Client: Which surface does this nanobody cover? The target is a bacterial type II toxin-antitoxin system toxin of the RelE/ParE family.

Target sequence: MTIALSPQARQDLRQLYQQIAQDDPEAADRVLARTVEVIGMLASGGVEGREVHLADGRQVRTWPVPPYRIYYRKTAEVFQVVRVYHQARRSIER

Starting nanobody: QVQLVESGGGLVQAGGSLRLSCAASGFDFEFFAIGWYRQAPGKEREFVAAIRNMRPSTYYADSVKGRFTISRDNAKNTVYLQMNSLKPEDTAVYYCAVLISPRGIYSEEFGYWGQGTQVTVSS

Here is the predicted structure of the unmutated complex.
């Protein structure tokens, strides 16, 4: 199975890391490690996030990595992270 | 496609050196930690070394500290394992992997692995 980040998800994750690392680089590393861990868990297929609709109409799944959530889609061949978005800014869900 | 391709293995005399390479493609090298694991016949796969990419730091198993050095080349999307002062007990198939955790893998089901490269250290 291929693991991919959309261009926006890549930017989201980079921004998340930098925002935390400004004050606590070790905390940023832990959040990144936790995010990667959650991606691996969901890609393995043992559990699945709840289905949601994005504002643009796409149907994706979501899983919390507090204070953020990942939004992803999964096919037989590809696990794609679509967004990594702060929970307080849920405007991307319909 | 996610691919990890190991190279650089071979047969070497005890006390010798080898440099393993792990070429990565098909995923975002920037965010993922890369590690080396090894498996000798009849044994469980064990951690060897890991390197983080966003804020570089390195980790080593006690059995290889001071002898092995992990490094990365972002321009080539490649991680290296320099193995010096090799011993017969270093004989194993060496795998690189995208790590789920900097200290190891929660489960092999969560990580993506290369095909492995054989390292054989003769007395």
């Amino acid at each position: 199975m291929t693991i991919a980040l959309s261009p926006q998800a890549r930017q989201d994750l980079r921004q998340l890391y930098q925002q935390i690392a400004q004050d606590d680089p070790e905390a940023a590393d832990r959040v990144l490690a936790r995010t990667v861990e959650v991606i691996g868990m969901l890609a393995s297929g043992g559990v699945e996030g709840r289905e949601v609709h994005l504002a643009d109409g796409r149907q994706v799944r979501t899983w919390p990595v507090p204070p953020y959530r990942i939004y992803y889609r999964k096919t037989a061949e590809v696990f794609q992270v679509v967004r990594v978005y702060h929970q307080a800014r849920r405007s991307i869900e319909r | 496609q996610v691919q990890l391709v190991e190279s650089g293995g071979g047969l070497v005399q005890a006390g010798g050196s080898l440099r393993l390479s792990c070429a990565a493609s098909g995923f975002d090298f920037e965010f993922f930690a890369i590690g080396w694991y090894r498996q000798a016949p009849g044994k469980e796969r064990e951690f060897v070394a890991a390197i983080r990419n966003m804020r570089p730091s390195t980790y080593y198993a006690d059995s290889v500290k001071g002898r092995f050095t992990i490094s990365r080349d972002n321009a080539k999307n490649t991680v290296y394992l320099q193995m010096n002062s090799l011993k017969p007990e270093d004989t194993a198939v060496y795998y690189c992997a995208v790590l789920i955790s900097p200290r190891g893998i929660y489960s092999e089901e969560f990580g993506y692995w290369g095909q492995g490269t054989q390292v054989t250290v003769s007395s």

Consultant: It covers two helices and the nearby N-terminal strand, where the target's hydrophobic L5, L13, L32 and V36 lie among charged R10, R14, D29 and E37. Numbering runs sequentially along each chain, without an antibody scheme. All structures and binding effects here are computed predictions, not measurements.

Client: The first round puts F31Y and F32W into the binder's CDR1. What happens?

Consultant: The pair is predicted to bind more weakly. Binder F31 rests against target L5, R10, L13 and R14, and F32 against V36. The variant has no reliable pose. Added bulk or polarity may fit poorly here, but neither substitution can be blamed alone.

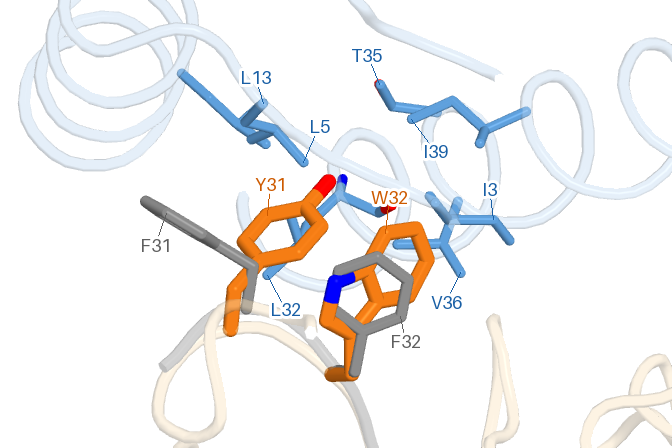
F31Y and F32W overlaid on the earlier pose near target L5, L13 and V36, with old side chains gray, new ones orange and target residues blue. Here and below, any dashes link polar atoms that lie close in one sampled model; the text follows the consensus of the predictions, so the two can differ.

Client: What about F110Q in CDR3?

Consultant: Predicted binding is about the same. The phenylalanine touches target M41, while glutamine finds no lasting partner, so that contact seems dispensable. The starting design remains the current lead.

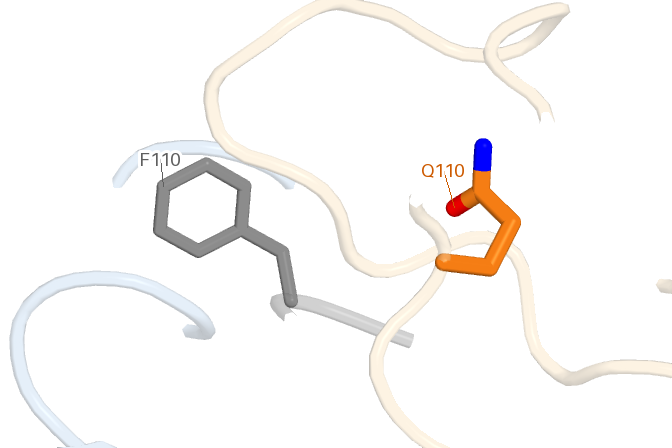
F110Q, with no target residue near enough to draw.

Client: And R55V in CDR2?

Consultant: It is expected to be a weaker binder. Binder R55 lies against target P25 and forms a salt bridge with D29. Valine is short and uncharged, so it cannot make that bridge, and the pose becomes uncertain.

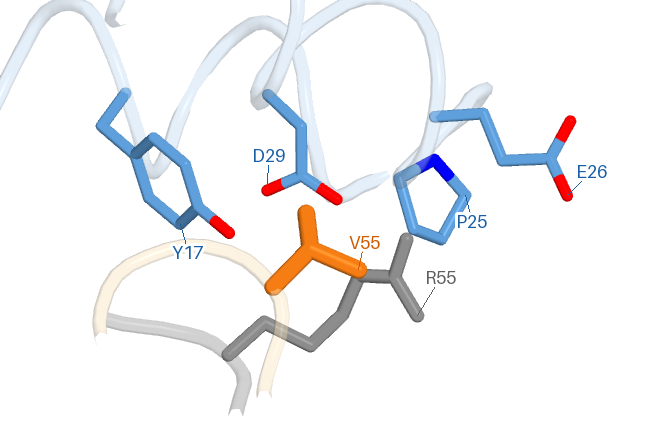
R55V overlaid on the earlier pose near target P25 and D29.

Client: Does Y106D in CDR3 change anything?

Consultant: The predicted effect is neutral. Neither tyrosine nor aspartate keeps a steady hold on the target, which may be why the new charge is tolerated.

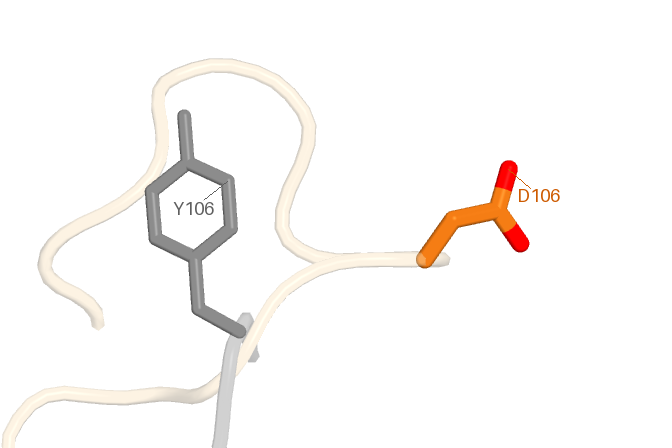
Y106D, with no target residue within drawing range.

Client: How does F27D in CDR1 fare?

Consultant: It is predicted to destabilize the complex. Binder F27 only grazes target I3, which hardly explains the result, and the variant cannot be placed confidently. The ring may support the loop's own shape in a way aspartate cannot.

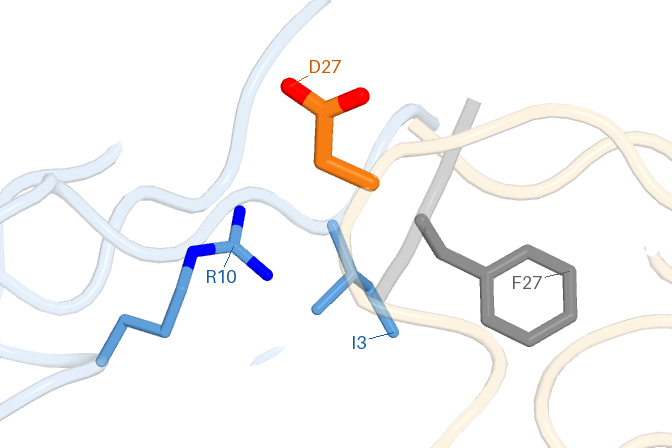
F27D overlaid on the earlier pose near target I3 and R10.

Client: Next come E30Y, R55M, Y106N and F110Q together.

Consultant: The predicted effect is negative, and no dependable pose emerges. Two charge pairs become impossible: binder E30 with target R14, and binder R55 with target D29. They are plausible causes, since F110Q alone is neutral and Y106 has no steady contact, but this round cannot separate them.

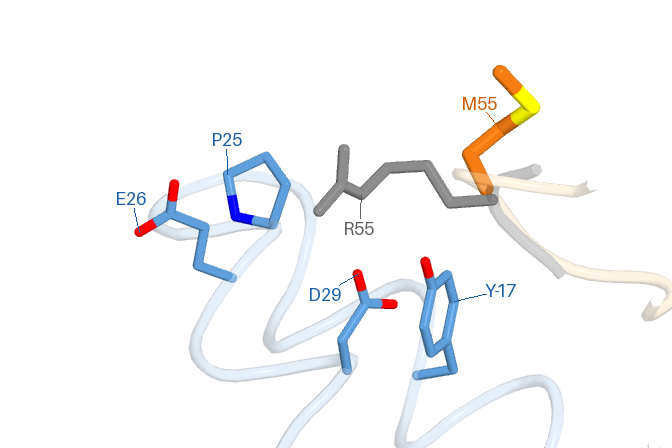
R55M beside target Y17, P25, E26 and D29.

Client: What does F110Y do?

Consultant: Predicted binding is essentially unchanged. Tyrosine keeps the contact with target M41 and adds G40 and S44. Touching more of this patch brings no evident gain, so the substitution is not kept.

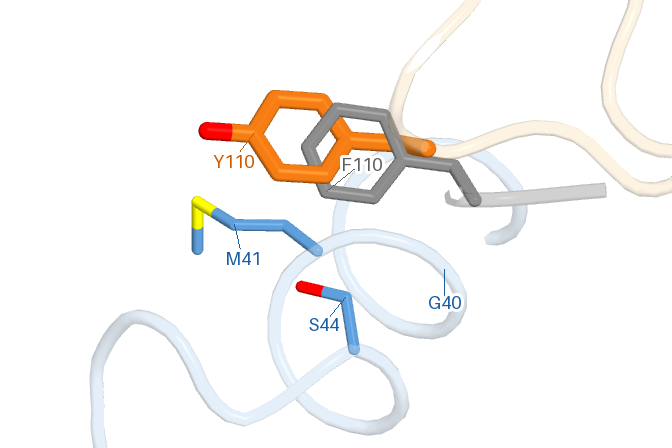
F110Y beside target G40, M41 and S44.

Client: And Y106L?

Consultant: It is expected to bind about as well as the current lead. Leucine, like tyrosine, stays clear of the target. A backbone hydrogen bond appears between binder V2 and target M1, without apparent benefit.

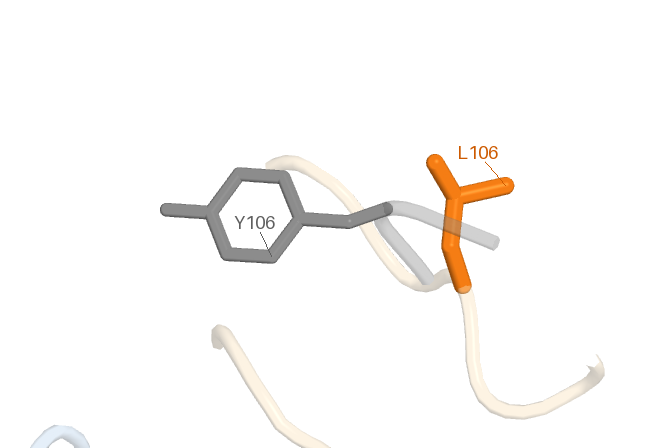
Y106L, with no target residue close enough to show.

Client: What about combining D28Y, R52S, M54F and F110L?

Consultant: That variant is predicted to bind more weakly. In the current lead, binder D28 pairs with target R10 and binder R52 with target D29, while M54 nestles against target Y17 and L32, and F110 against M41. Removing two charges and swapping the flexible methionine for a ring could each matter, but the new pose is too uncertain to tell.

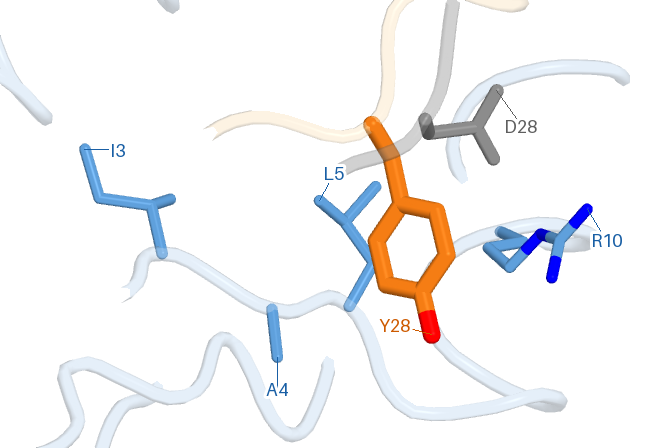
D28Y beside target I3, A4, L5 and R10.

Client: How about R55K?

Consultant: It is predicted to destabilize the complex, and its placement is unreliable. Lysine keeps the positive charge, so charge alone seems insufficient. Arginine's longer reach and flat, hydrogen-bonding tip probably let it lie on target P25 while engaging D29.

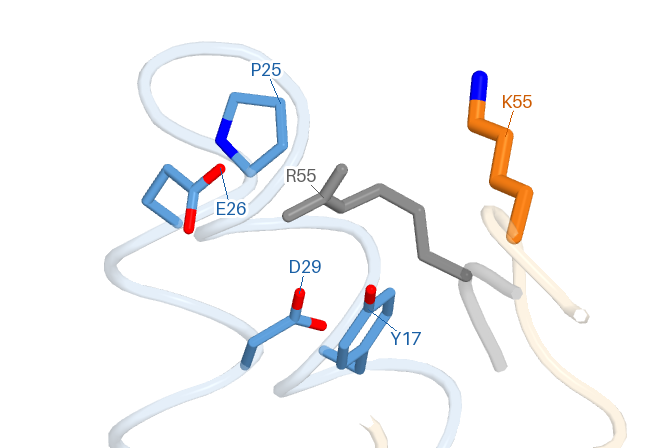
R55K beside target P25, E26 and D29.

Client: What do I100F and G104R do in CDR3?

Consultant: Together they are predicted to bind more tightly, and both enter the current lead. Binder I100 leans on target E37, whereas F100 covers I3, V36 and G40 and makes a backbone hydrogen bond with E37. Binder S101 also gains a hydrogen bond to E37, and binder V2 one to target M1.

Position 104 has no stable contact before or after. The ring's coverage of hydrophobic surface is the likelier explanation, though neither substitution is tested alone.

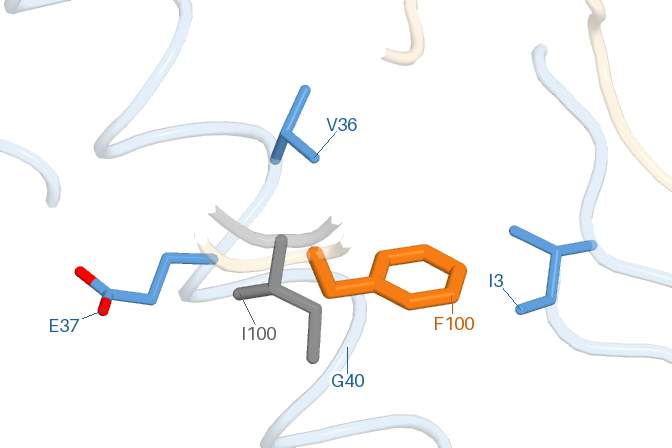
I100F beside target I3, V36, E37 and G40.

Client: And F32P on that background?

Consultant: The predicted effect is strongly negative, with no trustworthy pose. Proline removes the ring that meets target V36, and its constrained backbone may also distort CDR1.

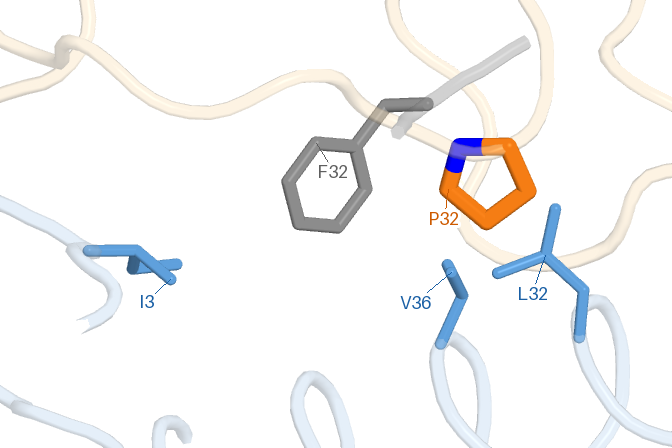
F32P overlaid on the earlier pose near target I3, L32 and V36.

Client: What happens with E30D?

Consultant: It is expected to be a weaker binder. Binder E30 forms a salt bridge with target R14. Aspartate has the same charge but is one carbon shorter, so it may not reach as well, although the uncertain pose leaves that unconfirmed.

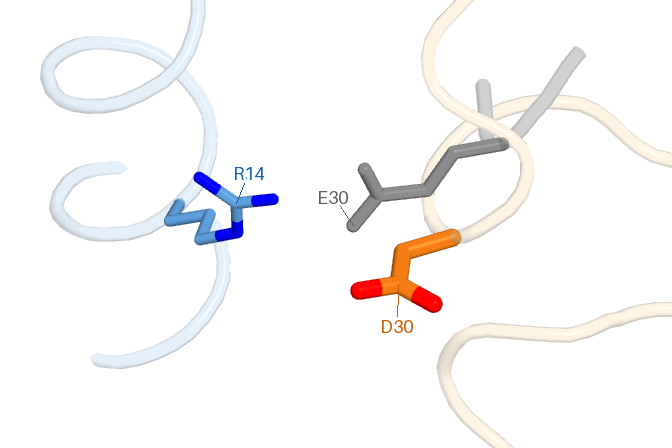
E30D beside target R14.

Client: And S101Y?

Consultant: Predicted binding holds level. Serine's hydrogen bond to target E37 gives way to tyrosine lying against the same residue, and binder D28 settles against target R10. The exchange appears even, and S101 stays.

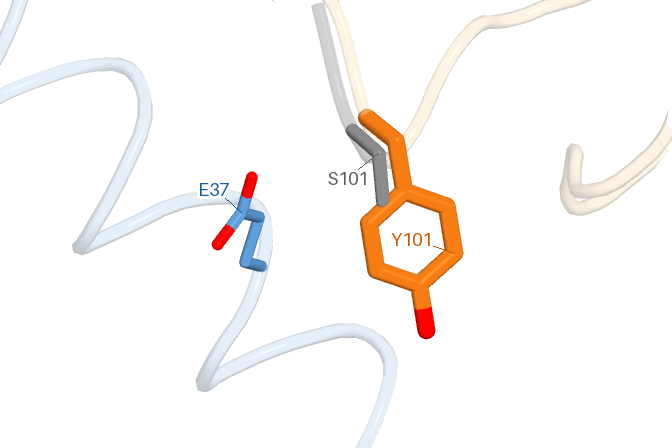
S101Y beside target E37.

Client: How does N53Q in CDR2 turn out?

Consultant: It is predicted to stabilize the complex and joins the current lead. Both side chains touch target L32, and the backbone bond between binder V2 and target M1 disappears, so the contacts do not explain the gain. Glutamine's extra carbon may simply fit the leucine better.

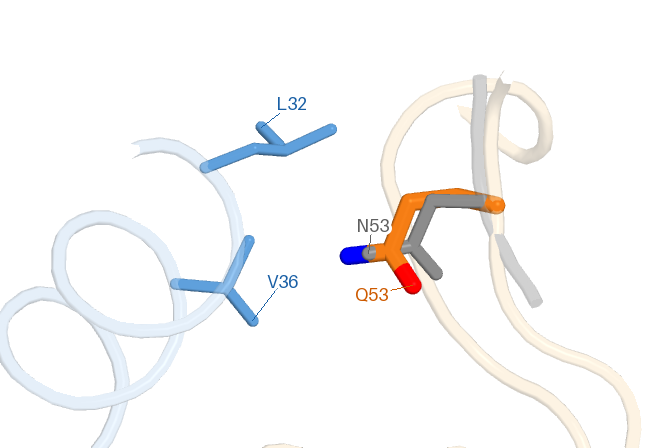
N53Q beside target L32 and V36.

Client: What about D28Y, M54S, R55I and F100Y together?

Consultant: This variant is predicted to bind far more weakly and has no reliable pose. Binder D28 can no longer pair with target R10 or bond as before to the L5 backbone, and position 55 loses its charge for target D29. Serine offers less surface to target Y17 and L32, while tyrosine adds a hydroxyl near I3 and V36. Any of these could contribute.

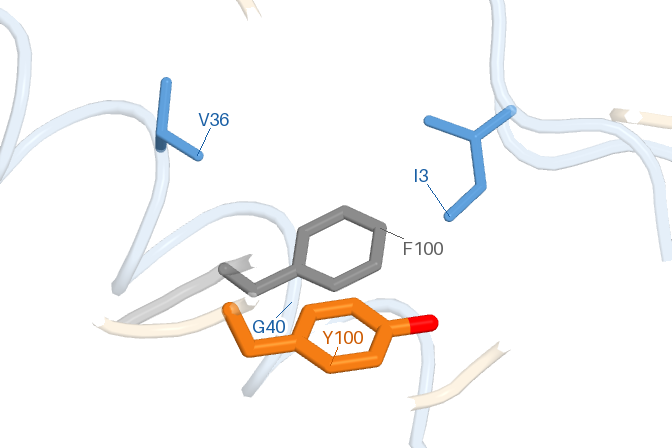
F100Y overlaid on the earlier pose near target I3, V36 and G40.

Client: And R55D alone?

Consultant: It is expected to be a much weaker binder, again without a settled pose. An acid replaces the arginine that meets target P25 and D29. Repulsion from D29 and nearby E26 probably compounds the loss of reach and shape suggested by valine and lysine.

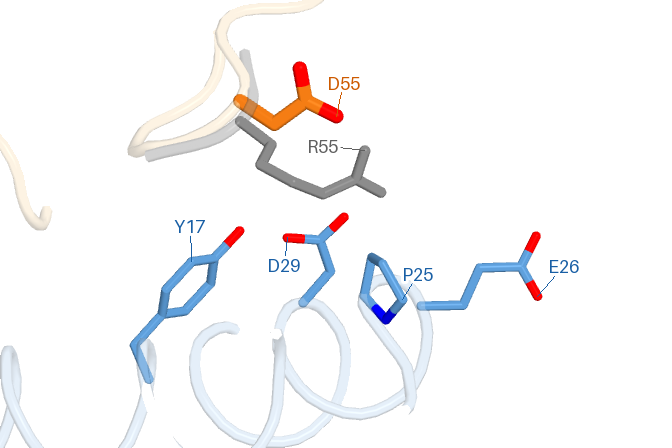
R55D beside target P25, E26 and D29.

Client: What comes of S57K in CDR2 with L99I, P102L and E109A in CDR3?

Consultant: The predicted effect is positive, and all four are carried forward. Positions 57, 102 and 109 have no steady target contact on either side of the change, and position 99 only brushes target V36. Binder R52, however, regains the packing and salt bridge with target D29 seen in the starting design. An indirect effect on loop shape or charge is plausible, but no single substitution earns the credit.

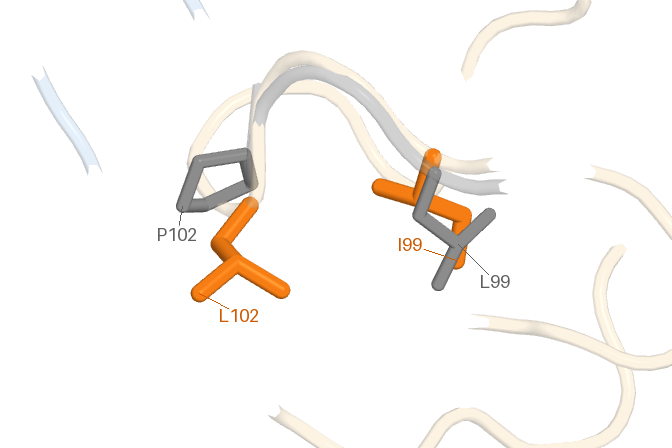
L99I and P102L, with no target residue near enough to draw.

Client: And F31W with I99N?

Consultant: The pair is predicted to destabilize the complex greatly. Tryptophan keeps target L13 and R14, loses R10, and adds L5 and L32, while position 99 still just brushes V36. Binder V2, G26 and F27 even gain contacts with the target's N-terminus, so lost contacts explain little. The larger ring may strain the fit, or polar asparagine may unsettle CDR3.

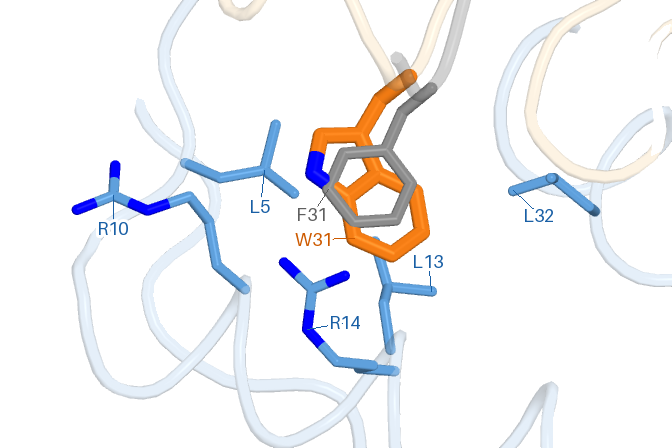
F31W beside target L5, R10, L13, R14 and L32.

Client: Which design comes out best overall?

Consultant: The one carrying N53Q, S57K, L99I, I100F, P102L, G104R and E109A. It is predicted to bind far more tightly than the start, with a confidently modelled interface.

Final sequence: QVQLVESGGGLVQAGGSLRLSCAASGFDFEFFAIGWYRQAPGKEREFVAAIRQMRPKTYYADSVKGRFTISRDNAKNTVYLQMNSLKPEDTAVYYCAVIFSLRRIYSEAFGYWGQGTQVTVSS

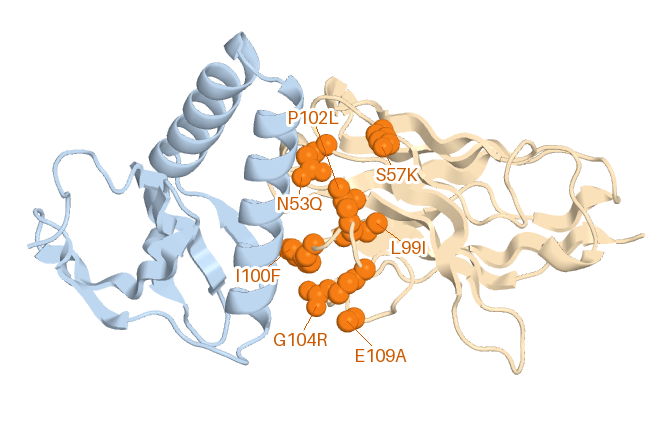
The final complex, with the target pale blue, the binder pale orange and side chains that differ from the start as orange spheres.

Client: So what does this target want from a binder?

Consultant: The predictions favor a hydrophobic center with well-matched charges around it. Binder F31 and F32 cover target L13 and V36, Q53 and M54 meet L32, and F100 reaches I3 and G40. On the charged side, binder D28 and E30 supply acids for target R10 and R14, and R52 and R55 supply arginines for target D29. Binder S101 and R103 engage target E37, though R103 also sits near the like-charged R34.

Side-chain length appears to matter along with charge, so the predictions favor keeping glutamate at 30 and arginine at 55. They argue against an acid at 27 or 55 and proline at 32, and, less certainly, against larger rings at 31 and 32. Positions 101, 106 and 110 tolerate the single substitutions tried, but show no predicted gain from them.